Researcher: The target is a DnaJ domain-containing protein from a Chloroflexota bacterium: MLDAYDPNELLGIASGASEDEIRKAFRRKAKVVHPDVSNAPDAAEQFTRLKAAHDLLIERLSNPLAPTPEDLYRPAREVSEEEQELILQSHRRRREAEQRRRSRRRAAVKGNARRAQRENDRIRAEMARRRAAYEAQQREQDTGGEWDS

The starting minibinder is: SDDSDESNEEIAELAEELFEELRAEDTEESSEEFMEIIMKIFASVDDIDDDLSDLLFDLLDEFEDALEER

The predicted pose of the binder on its target:
């Protein structure tokens, strides 16, 4: 059983791993955790632990200096209203940025699939139009000649 | 190799359709079902790219966030 206290050990990677290394390690581990591959009765819990380790390490790469909530919300005896407003504004901006990042990723994956499909459909439609024009030209030559019956 | 990119795009469409369907049910059973589907995708698909992986994680997070906001 892997130790949930160390996300690097859980994923089987060295500390300081790159984003690509973290993603590959997760996919490698996720393949062997599934109940069809592993007979472990807690496969969903193991997958959740792997995802949590992945998310923690990715977040640290993206924002290594992010303070914990206790660091941001540990007021001295006299925290000014301006300091309090900046802390709340910073937290809101982080949440909004995270939501936008999620939305852009969903749009990028869905957009790539739809764009490739539409491009193939446009090529097929253009080829069909060209063939129809060629056939119409041949029929016009056959009937527009000297023969009127 | 011959269908890797096309497979990822089809899986992404399927995952989004299932997400919308199971989110509309809005039950603990549907959230467990969605988790199992995601686990099966990661186990069954050899060529998951970063975009599909991120989409699957985002959908799981969105499902979990929706349950917390209930």
């Amino acid at each position: 059983m892997l130790d949930a206290y160390d996300p690097n050990e859980l994923l089987g990677i060295a500390s300081g791993a790159s984003e690509d290394e973290i993603r590959k390690a997760f996919r490698r581990k996720a393949k062997v955790v599934h109940p069809d591959v592993s007979n472990a009765p807690d496969a969903a819990e193991q997958f959740t632990r792997l995802k949590a380790a992945h998310d923690l390490l990715i977040e640290r790469l993206s924002n290594p200096l992010a303070p914990t909530p206790e660091d941001l919300y540990r007021p001295a005896r006299e925290v000014s209203e301006e300091e309090q407003e900046l802390i709340l504004q910073s937290h809101r901006r982080r949440r909004e940025a995270e939501q936008r990042r999620r939305s852009r990723r969903r749009a990028a994956v869905k957009g790539n699939a739809r764009r490739a499909q539409r491009e193939n459909d446009r090529i097929r439609a253009e080829m069909a139009r060209r063939r129809a024009a060629y056939e119409a030209q041949q029929r016009e030559q056959d009937t527009g000649g000297e023969w009127d019956s | 190799s011959d269908d890797s990119d096309e497979s990822n795009e089809e899986i992404a469409e399927l995952a989004e359709e299932l997400f919308e369907e199971l989110r509309a049910e809005d039950t603990e059973e549907s959230s467990e079902e969605f988790m199992e589907i995601i686990m099966k995708i990661f186990a069954s698909v050899d060529d998951i790219d970063d975009d599909l992986s991120d989409l699957l994680f985002d959908l799981l997070d969105e499902f979990e966030d929706a349950l917390e906001e209930r």

How does it sit?

Modeller: All structures and binding effects here are predictions, plausible but unmeasured. The binder's second helix lays Met35, Ile38, Met39 and Phe42 against target Phe47. On its third, Phe57 packs against target Phe26, Lys51 and His54. Nearby, binder Asp46, Asp50, Asp54 and Asp61 form salt bridges with target Lys31, Arg27, Arg23 and Lys51, respectively.

Researcher: What do L18E and E36Y do?

Modeller: They are predicted to improve binding, and both are kept. Binder Glu36 only grazed target His34, whereas tyrosine packs against target Pro35 and Ala44, plausibly burying more nonpolar surface. Binder position 18 has no steady contact either way. The pose also shifts, so the credit is uncertain.

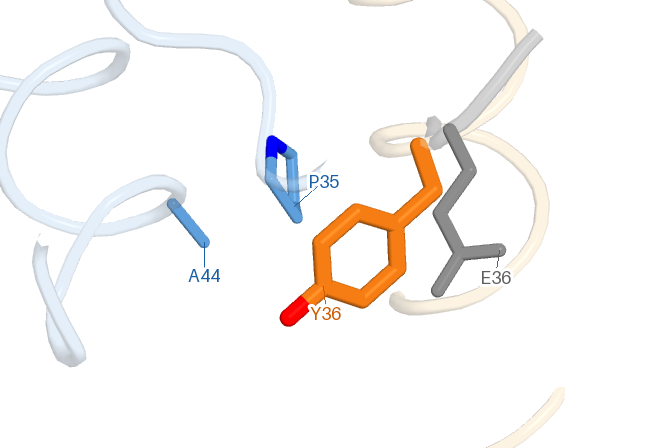
E36Y beside target Pro35 and Ala44, with the old side chain gray, the new orange and target residues blue. Each close-up shows one of several predicted models, with close polar atoms joined by dashes; the text follows the consensus of the predictions, so the two can differ.

Researcher: Building on that, V45L and L60Q?

Modeller: Predicted affinity decreases, so both are dropped. Binder loop position 45 still just brushes target Lys31. In helix 3, Leu60 packed against target Lys51, and polar glutamine loses that contact, perhaps because it suits lysine's hydrocarbon stem less well. The pose moves too.

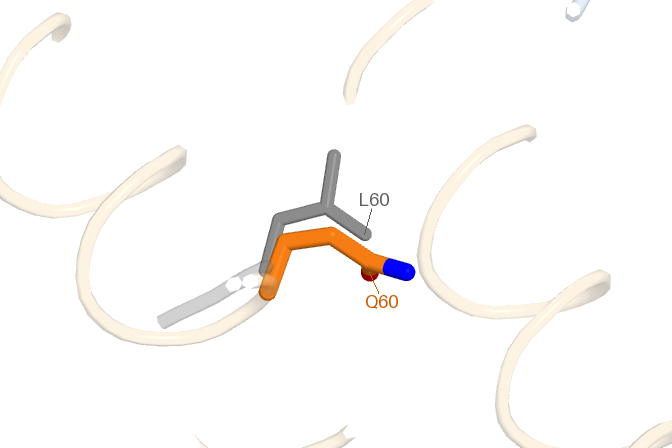
Close-up of L60Q.

Researcher: M39A, D46N, F57V and E69R?

Modeller: A large predicted loss, with no reliable pose to inspect. Shrinking binder Met39 and Phe57 probably hollows out the packing around target Phe47 and Phe26. The other mutations remove acids that paired with target Lys31 and Arg95.

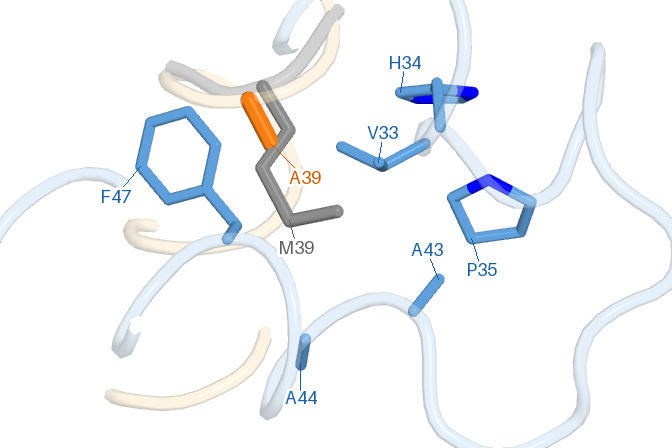
M39A with target Val33, His34, Pro35, Ala43, Ala44 and Phe47.

Researcher: D50Y, D54Q and D65W?

Modeller: These are predicted to impair binding severely. The model cannot place the variant, but all three aspartates, in binder helix 3, paired with target arginines: Asp50 with Arg27, Asp54 with Arg23 and Arg105, and Asp65 with Arg102. Neutral replacements cannot supply that charge attraction.

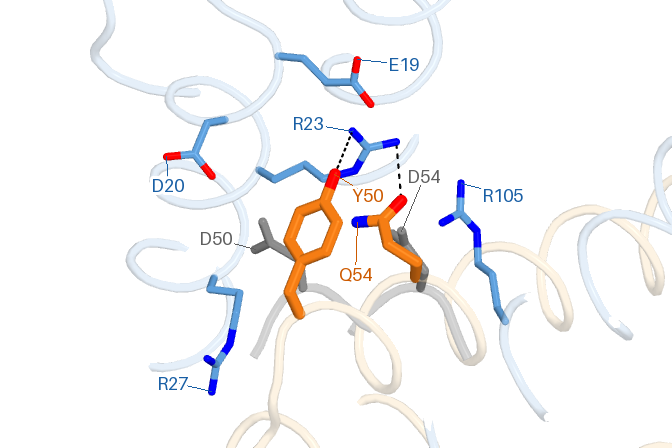
D50Y and D54Q near target Asp20, Arg23, Arg27 and Arg105.

Researcher: Y36N with I48E?

Modeller: Predicted affinity decreases sharply, and the docking becomes uncertain. Asparagine probably cannot cover target Pro35 and Ala44 as binder Tyr36 did. Binder Ile48 hydrogen-bonded to target Arg27 through its backbone, which glutamate could also do, so any harm there may involve the loop's shape.

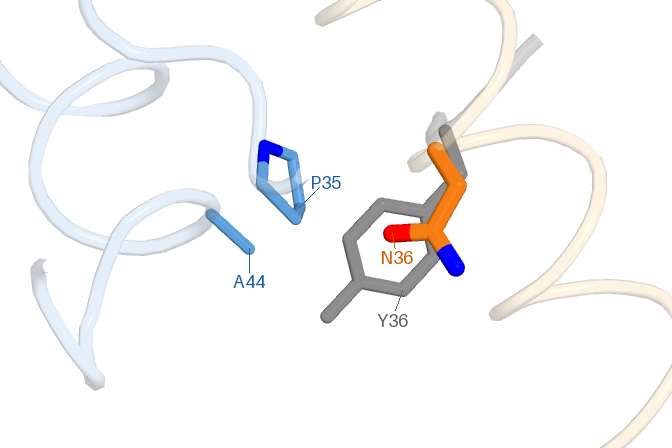
Y36N beside target Pro35 and Ala44.

Researcher: M39F, A43L, D51S and L60N?

Modeller: The set is predicted to be very damaging, leaving no trustworthy pose. Binder Met39 fitted against target Phe47 and binder Ala43 against target His34, so bulkier replacements may crowd the interface. Binder Asp51's hydrogen bond to target Asn112 and Leu60's packing on target Lys51 are also at risk.

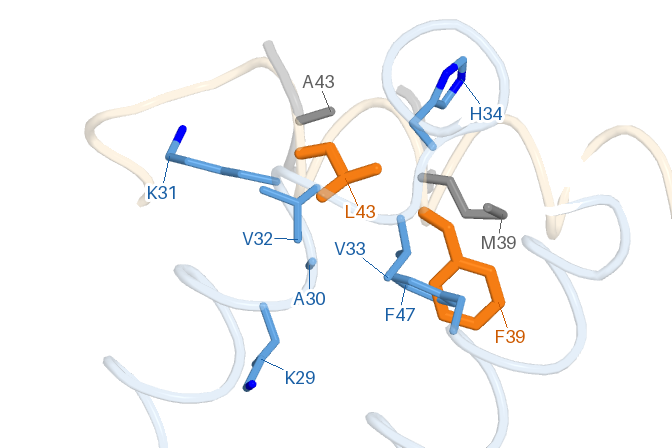
M39F and A43L near target Lys31, His34 and Phe47.

Researcher: A12R, D50G and E62Q?

Modeller: A steep predicted loss, with the binder's position unresolved. The mutations remove acids that paired with target Arg27 and Arg106, and glycine may loosen helix 3. Binder Ala12 only skimmed target Val109, where arginine adds bulk and positive charge near a basic stretch.

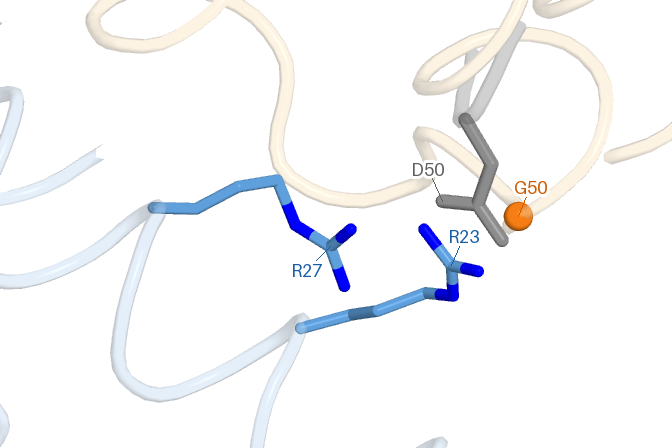
D50G beside target Arg23 and Arg27.

Researcher: S7R, F42Y, D49N and S53Q?

Modeller: A predicted gain, and all four join the best design so far. Binder Ser53 hardly reached target Arg27, but the longer glutamine packs against it and forms a hydrogen bond. Binder Tyr42 keeps phenylalanine's contacts with target Phe26, Arg27 and Phe47 and adds Ala30. Binder positions 7 and 49 still make little or no contact. Gln53 and Tyr42 are the likeliest contributors, though the pose shifts and some peripheral contacts disappear.

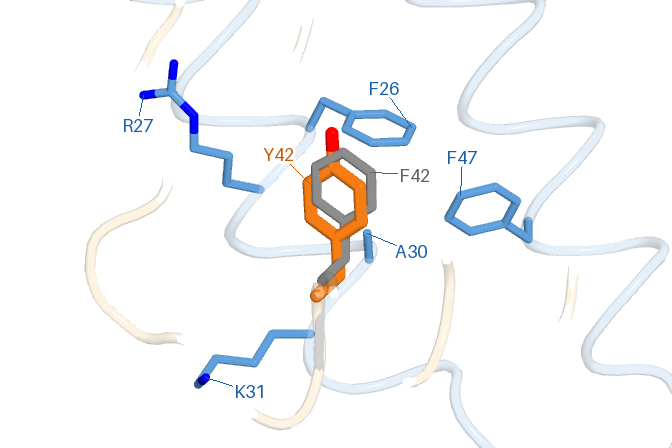
F42Y among target Phe26, Arg27, Ala30, Lys31 and Phe47.

Researcher: E13W, L14F and D54K?

Modeller: Predicted affinity decreases greatly, and no dependable pose remains. Binder Asp54 paired with target Arg23, which would be expected to repel lysine. Glu13 and Leu14, in binder helix 1, had little or no target contact, so their part is unclear.

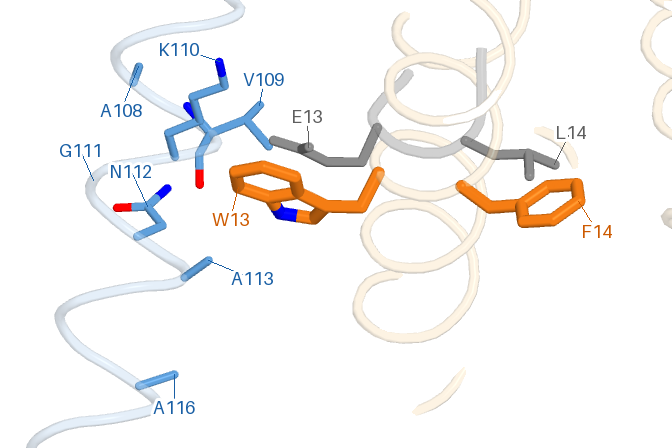
E13W and L14F near target Val109, Asn112, Ala113 and Ala116.

Researcher: E9D, Y36H, A43N and D50Y?

Modeller: They are predicted to impair binding badly, and the model settles on no placement. Binder Asp50 again loses the charge that paired with target Arg27. The packing of binder Tyr36 on target Pro35 and binder Ala43 on target His34 may also suffer. Binder Glu9 had no steady partner.

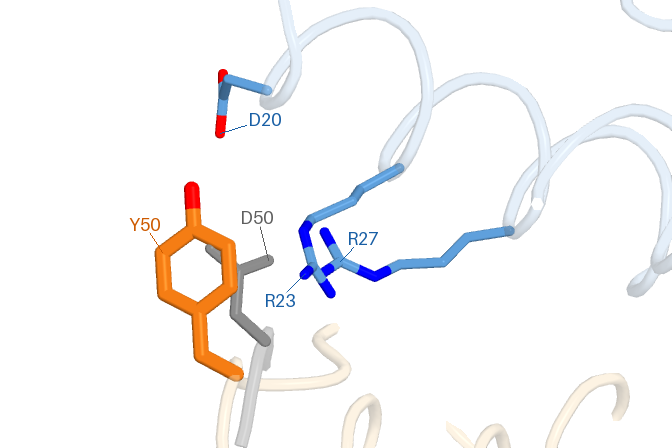
D50Y with target Asp20, Arg23 and Arg27.

Researcher: E13D, I38R and Y42D?

Modeller: A heavy predicted loss, without a credible complex. Binder Ile38 and Tyr42 both packed on target Phe47, and burying charges against that nonpolar patch is probably costly. The mutation at peripheral binder position 13 is mild by comparison.

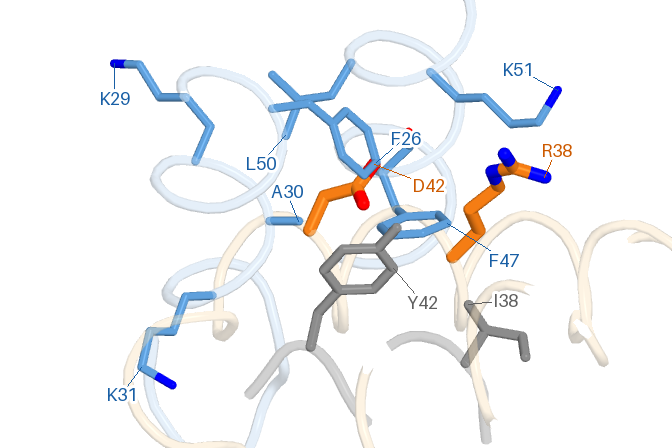
Y42D and I38R near target Phe26, Ala30 and Phe47.

Researcher: E9A, E17Q, E18F and L60D?

Modeller: These are predicted to be highly damaging, and the pose is undetermined. The three binder glutamates, all in helix 1, had little or no target contact. Binder Leu60 packed on target Lys51, and aspartate, despite its complementary charge, probably cannot replace that nonpolar surface.

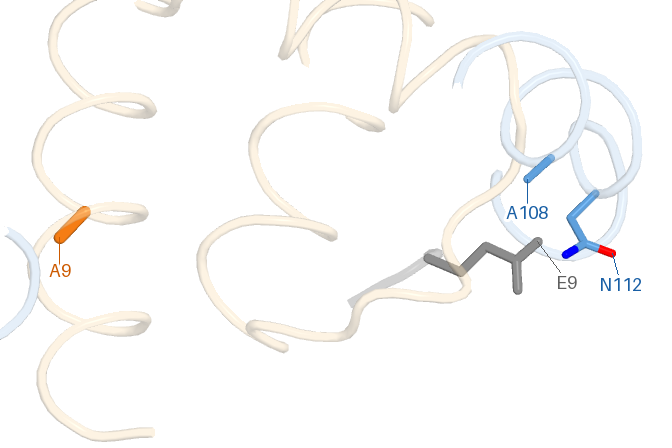
E9A near target Ala108 and Asn112.

Researcher: K40Y and N49D?

Modeller: They are predicted to be tolerated, with about the same result, and are not kept. Binder position 40 still packs on target His34, trading a salt bridge with target Asp36 for packing on target Glu126, perhaps an even exchange. Binder position 49 still only grazes target Arg27.

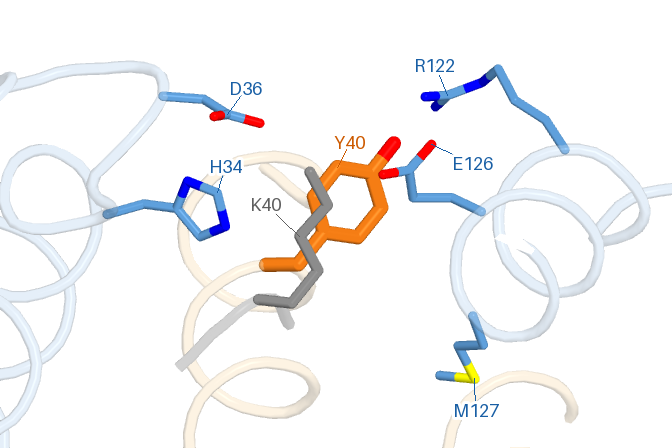
K40Y with target His34, Asp36 and Glu126.

Researcher: L14W, E17Q, D51S and F57D?

Modeller: Predicted affinity decreases steeply, leaving no convincing pose. Of these binder residues, only Phe57 made substantial contact, with target Phe26, Lys51 and His54. Swapping its ring for a small acid is the likeliest cause.

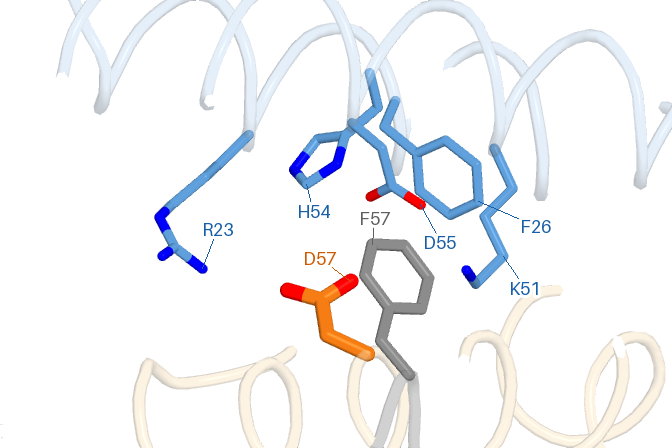
F57D near target Phe26, Lys51 and His54.

Researcher: E10N and D58E?

Modeller: Predicted binding is essentially unchanged, so neither is adopted. Binder position 10 has no steady contact before or after. Binder Glu58 preserves aspartate's charge and its salt bridge with target Arg105, even as the pose shifts.

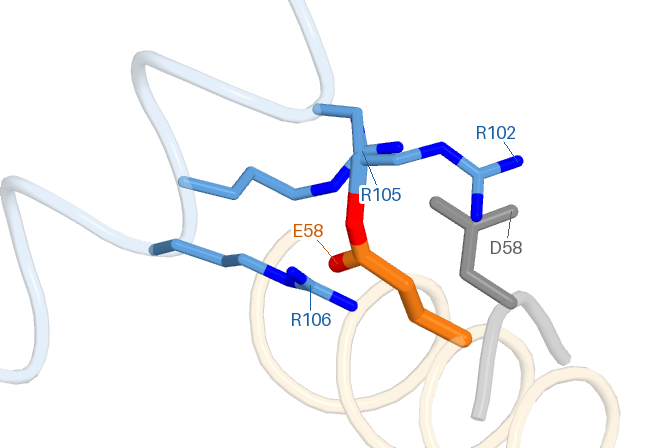
D58E near target Arg102, Arg105 and Arg106.

Researcher: E10A, E17F, Q53K and F57W?

Modeller: A major predicted loss, with no secure placement. Lysine puts a positive charge where binder Gln53 hydrogen-bonded to target Arg27. Tryptophan may be too large for binder Phe57's place against target Phe26 and His54. The helix 1 positions had scarcely any contact to lose.

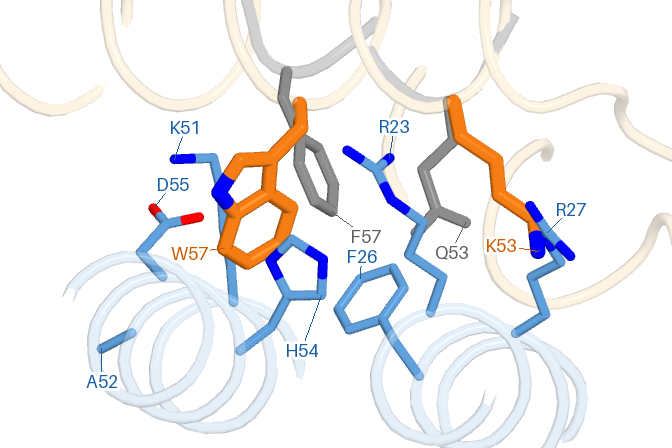
F57W and Q53K near target Phe26, Arg27, Lys51 and His54.

Researcher: E10N, S31F and L55S?

Modeller: This combination is predicted to be advantageous and is carried forward. The contacts do not explain why. Binder positions 10 and 31 have no steady partner either way, Ser55 gives up leucine's packing on target Val109, and binder Ala43 stops packing on target His34.

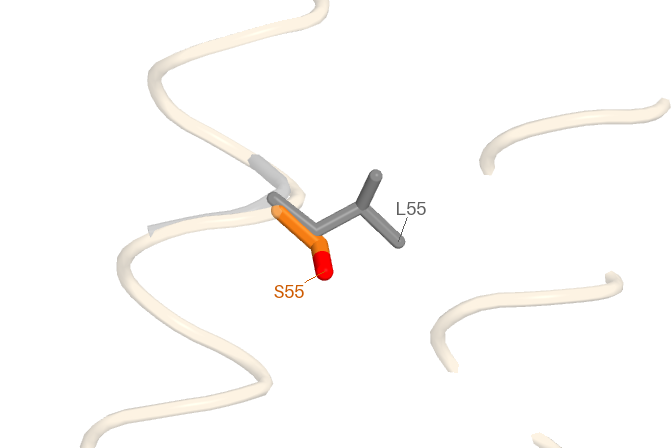
Close-up of L55S.

Researcher: Y42E and I48Y?

Modeller: The pair is predicted to impair binding greatly, and the pose becomes unreliable. Binder Tyr42 packed on target Phe26, Arg27, Ala30 and Phe47, a surface glutamate probably cannot cover. Binder Ile48 only brushed target Arg27, although tyrosine could disturb its loop.

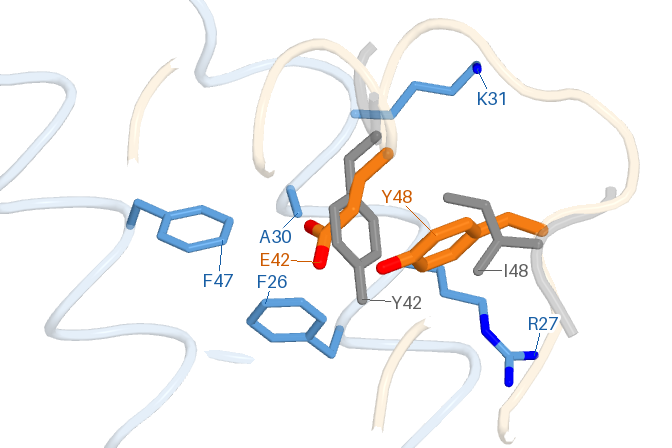
Y42E and I48Y near target Phe26, Arg27, Ala30 and Phe47.

Researcher: Which design is best overall?

Modeller: The one from the E10N, S31F and L55S round, which also carries S7R, L18E, E36Y, F42Y, D49N and S53Q. It shows a large predicted gain over the start, with a confidently modelled interface.

Its sequence is: SDDSDERNENIAELAEEEFEELRAEDTEESFEEFMYIIMKIYASVDDINDDLQDSLFDLLDEFEDALEER

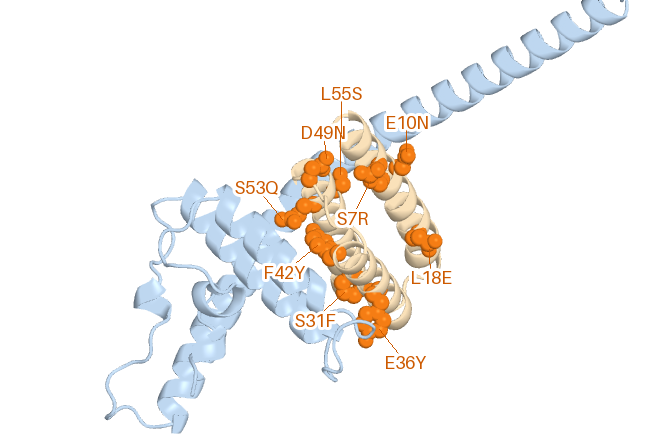
The final complex, with the target pale blue, the binder pale orange and side chains that differ from the start as orange spheres.

Researcher: What does this target want from a binder?

Modeller: The predictions favor a nonpolar center around target Phe47 and Phe26, covered by binder Met35, Ile38, Met39 and Leu60, with aromatic rings at 42 and 57. Around it, they favor acids at binder positions 46, 50, 54, 61 and 62, facing target Lys31, Arg27, Arg23, Lys51 and Lys110. A long, neutral hydrogen-bonding side chain at binder 53 appears to suit target Arg27. Tyrosine at binder 36 came with a predicted gain, though its packing is absent from the final interface.

They disfavor charging or resizing the central residues, making binder Leu60 polar, removing the acids at 50 and 54, and pointing lysines at the target's arginines. Because the mutations always came in groups, each preference remains an inference.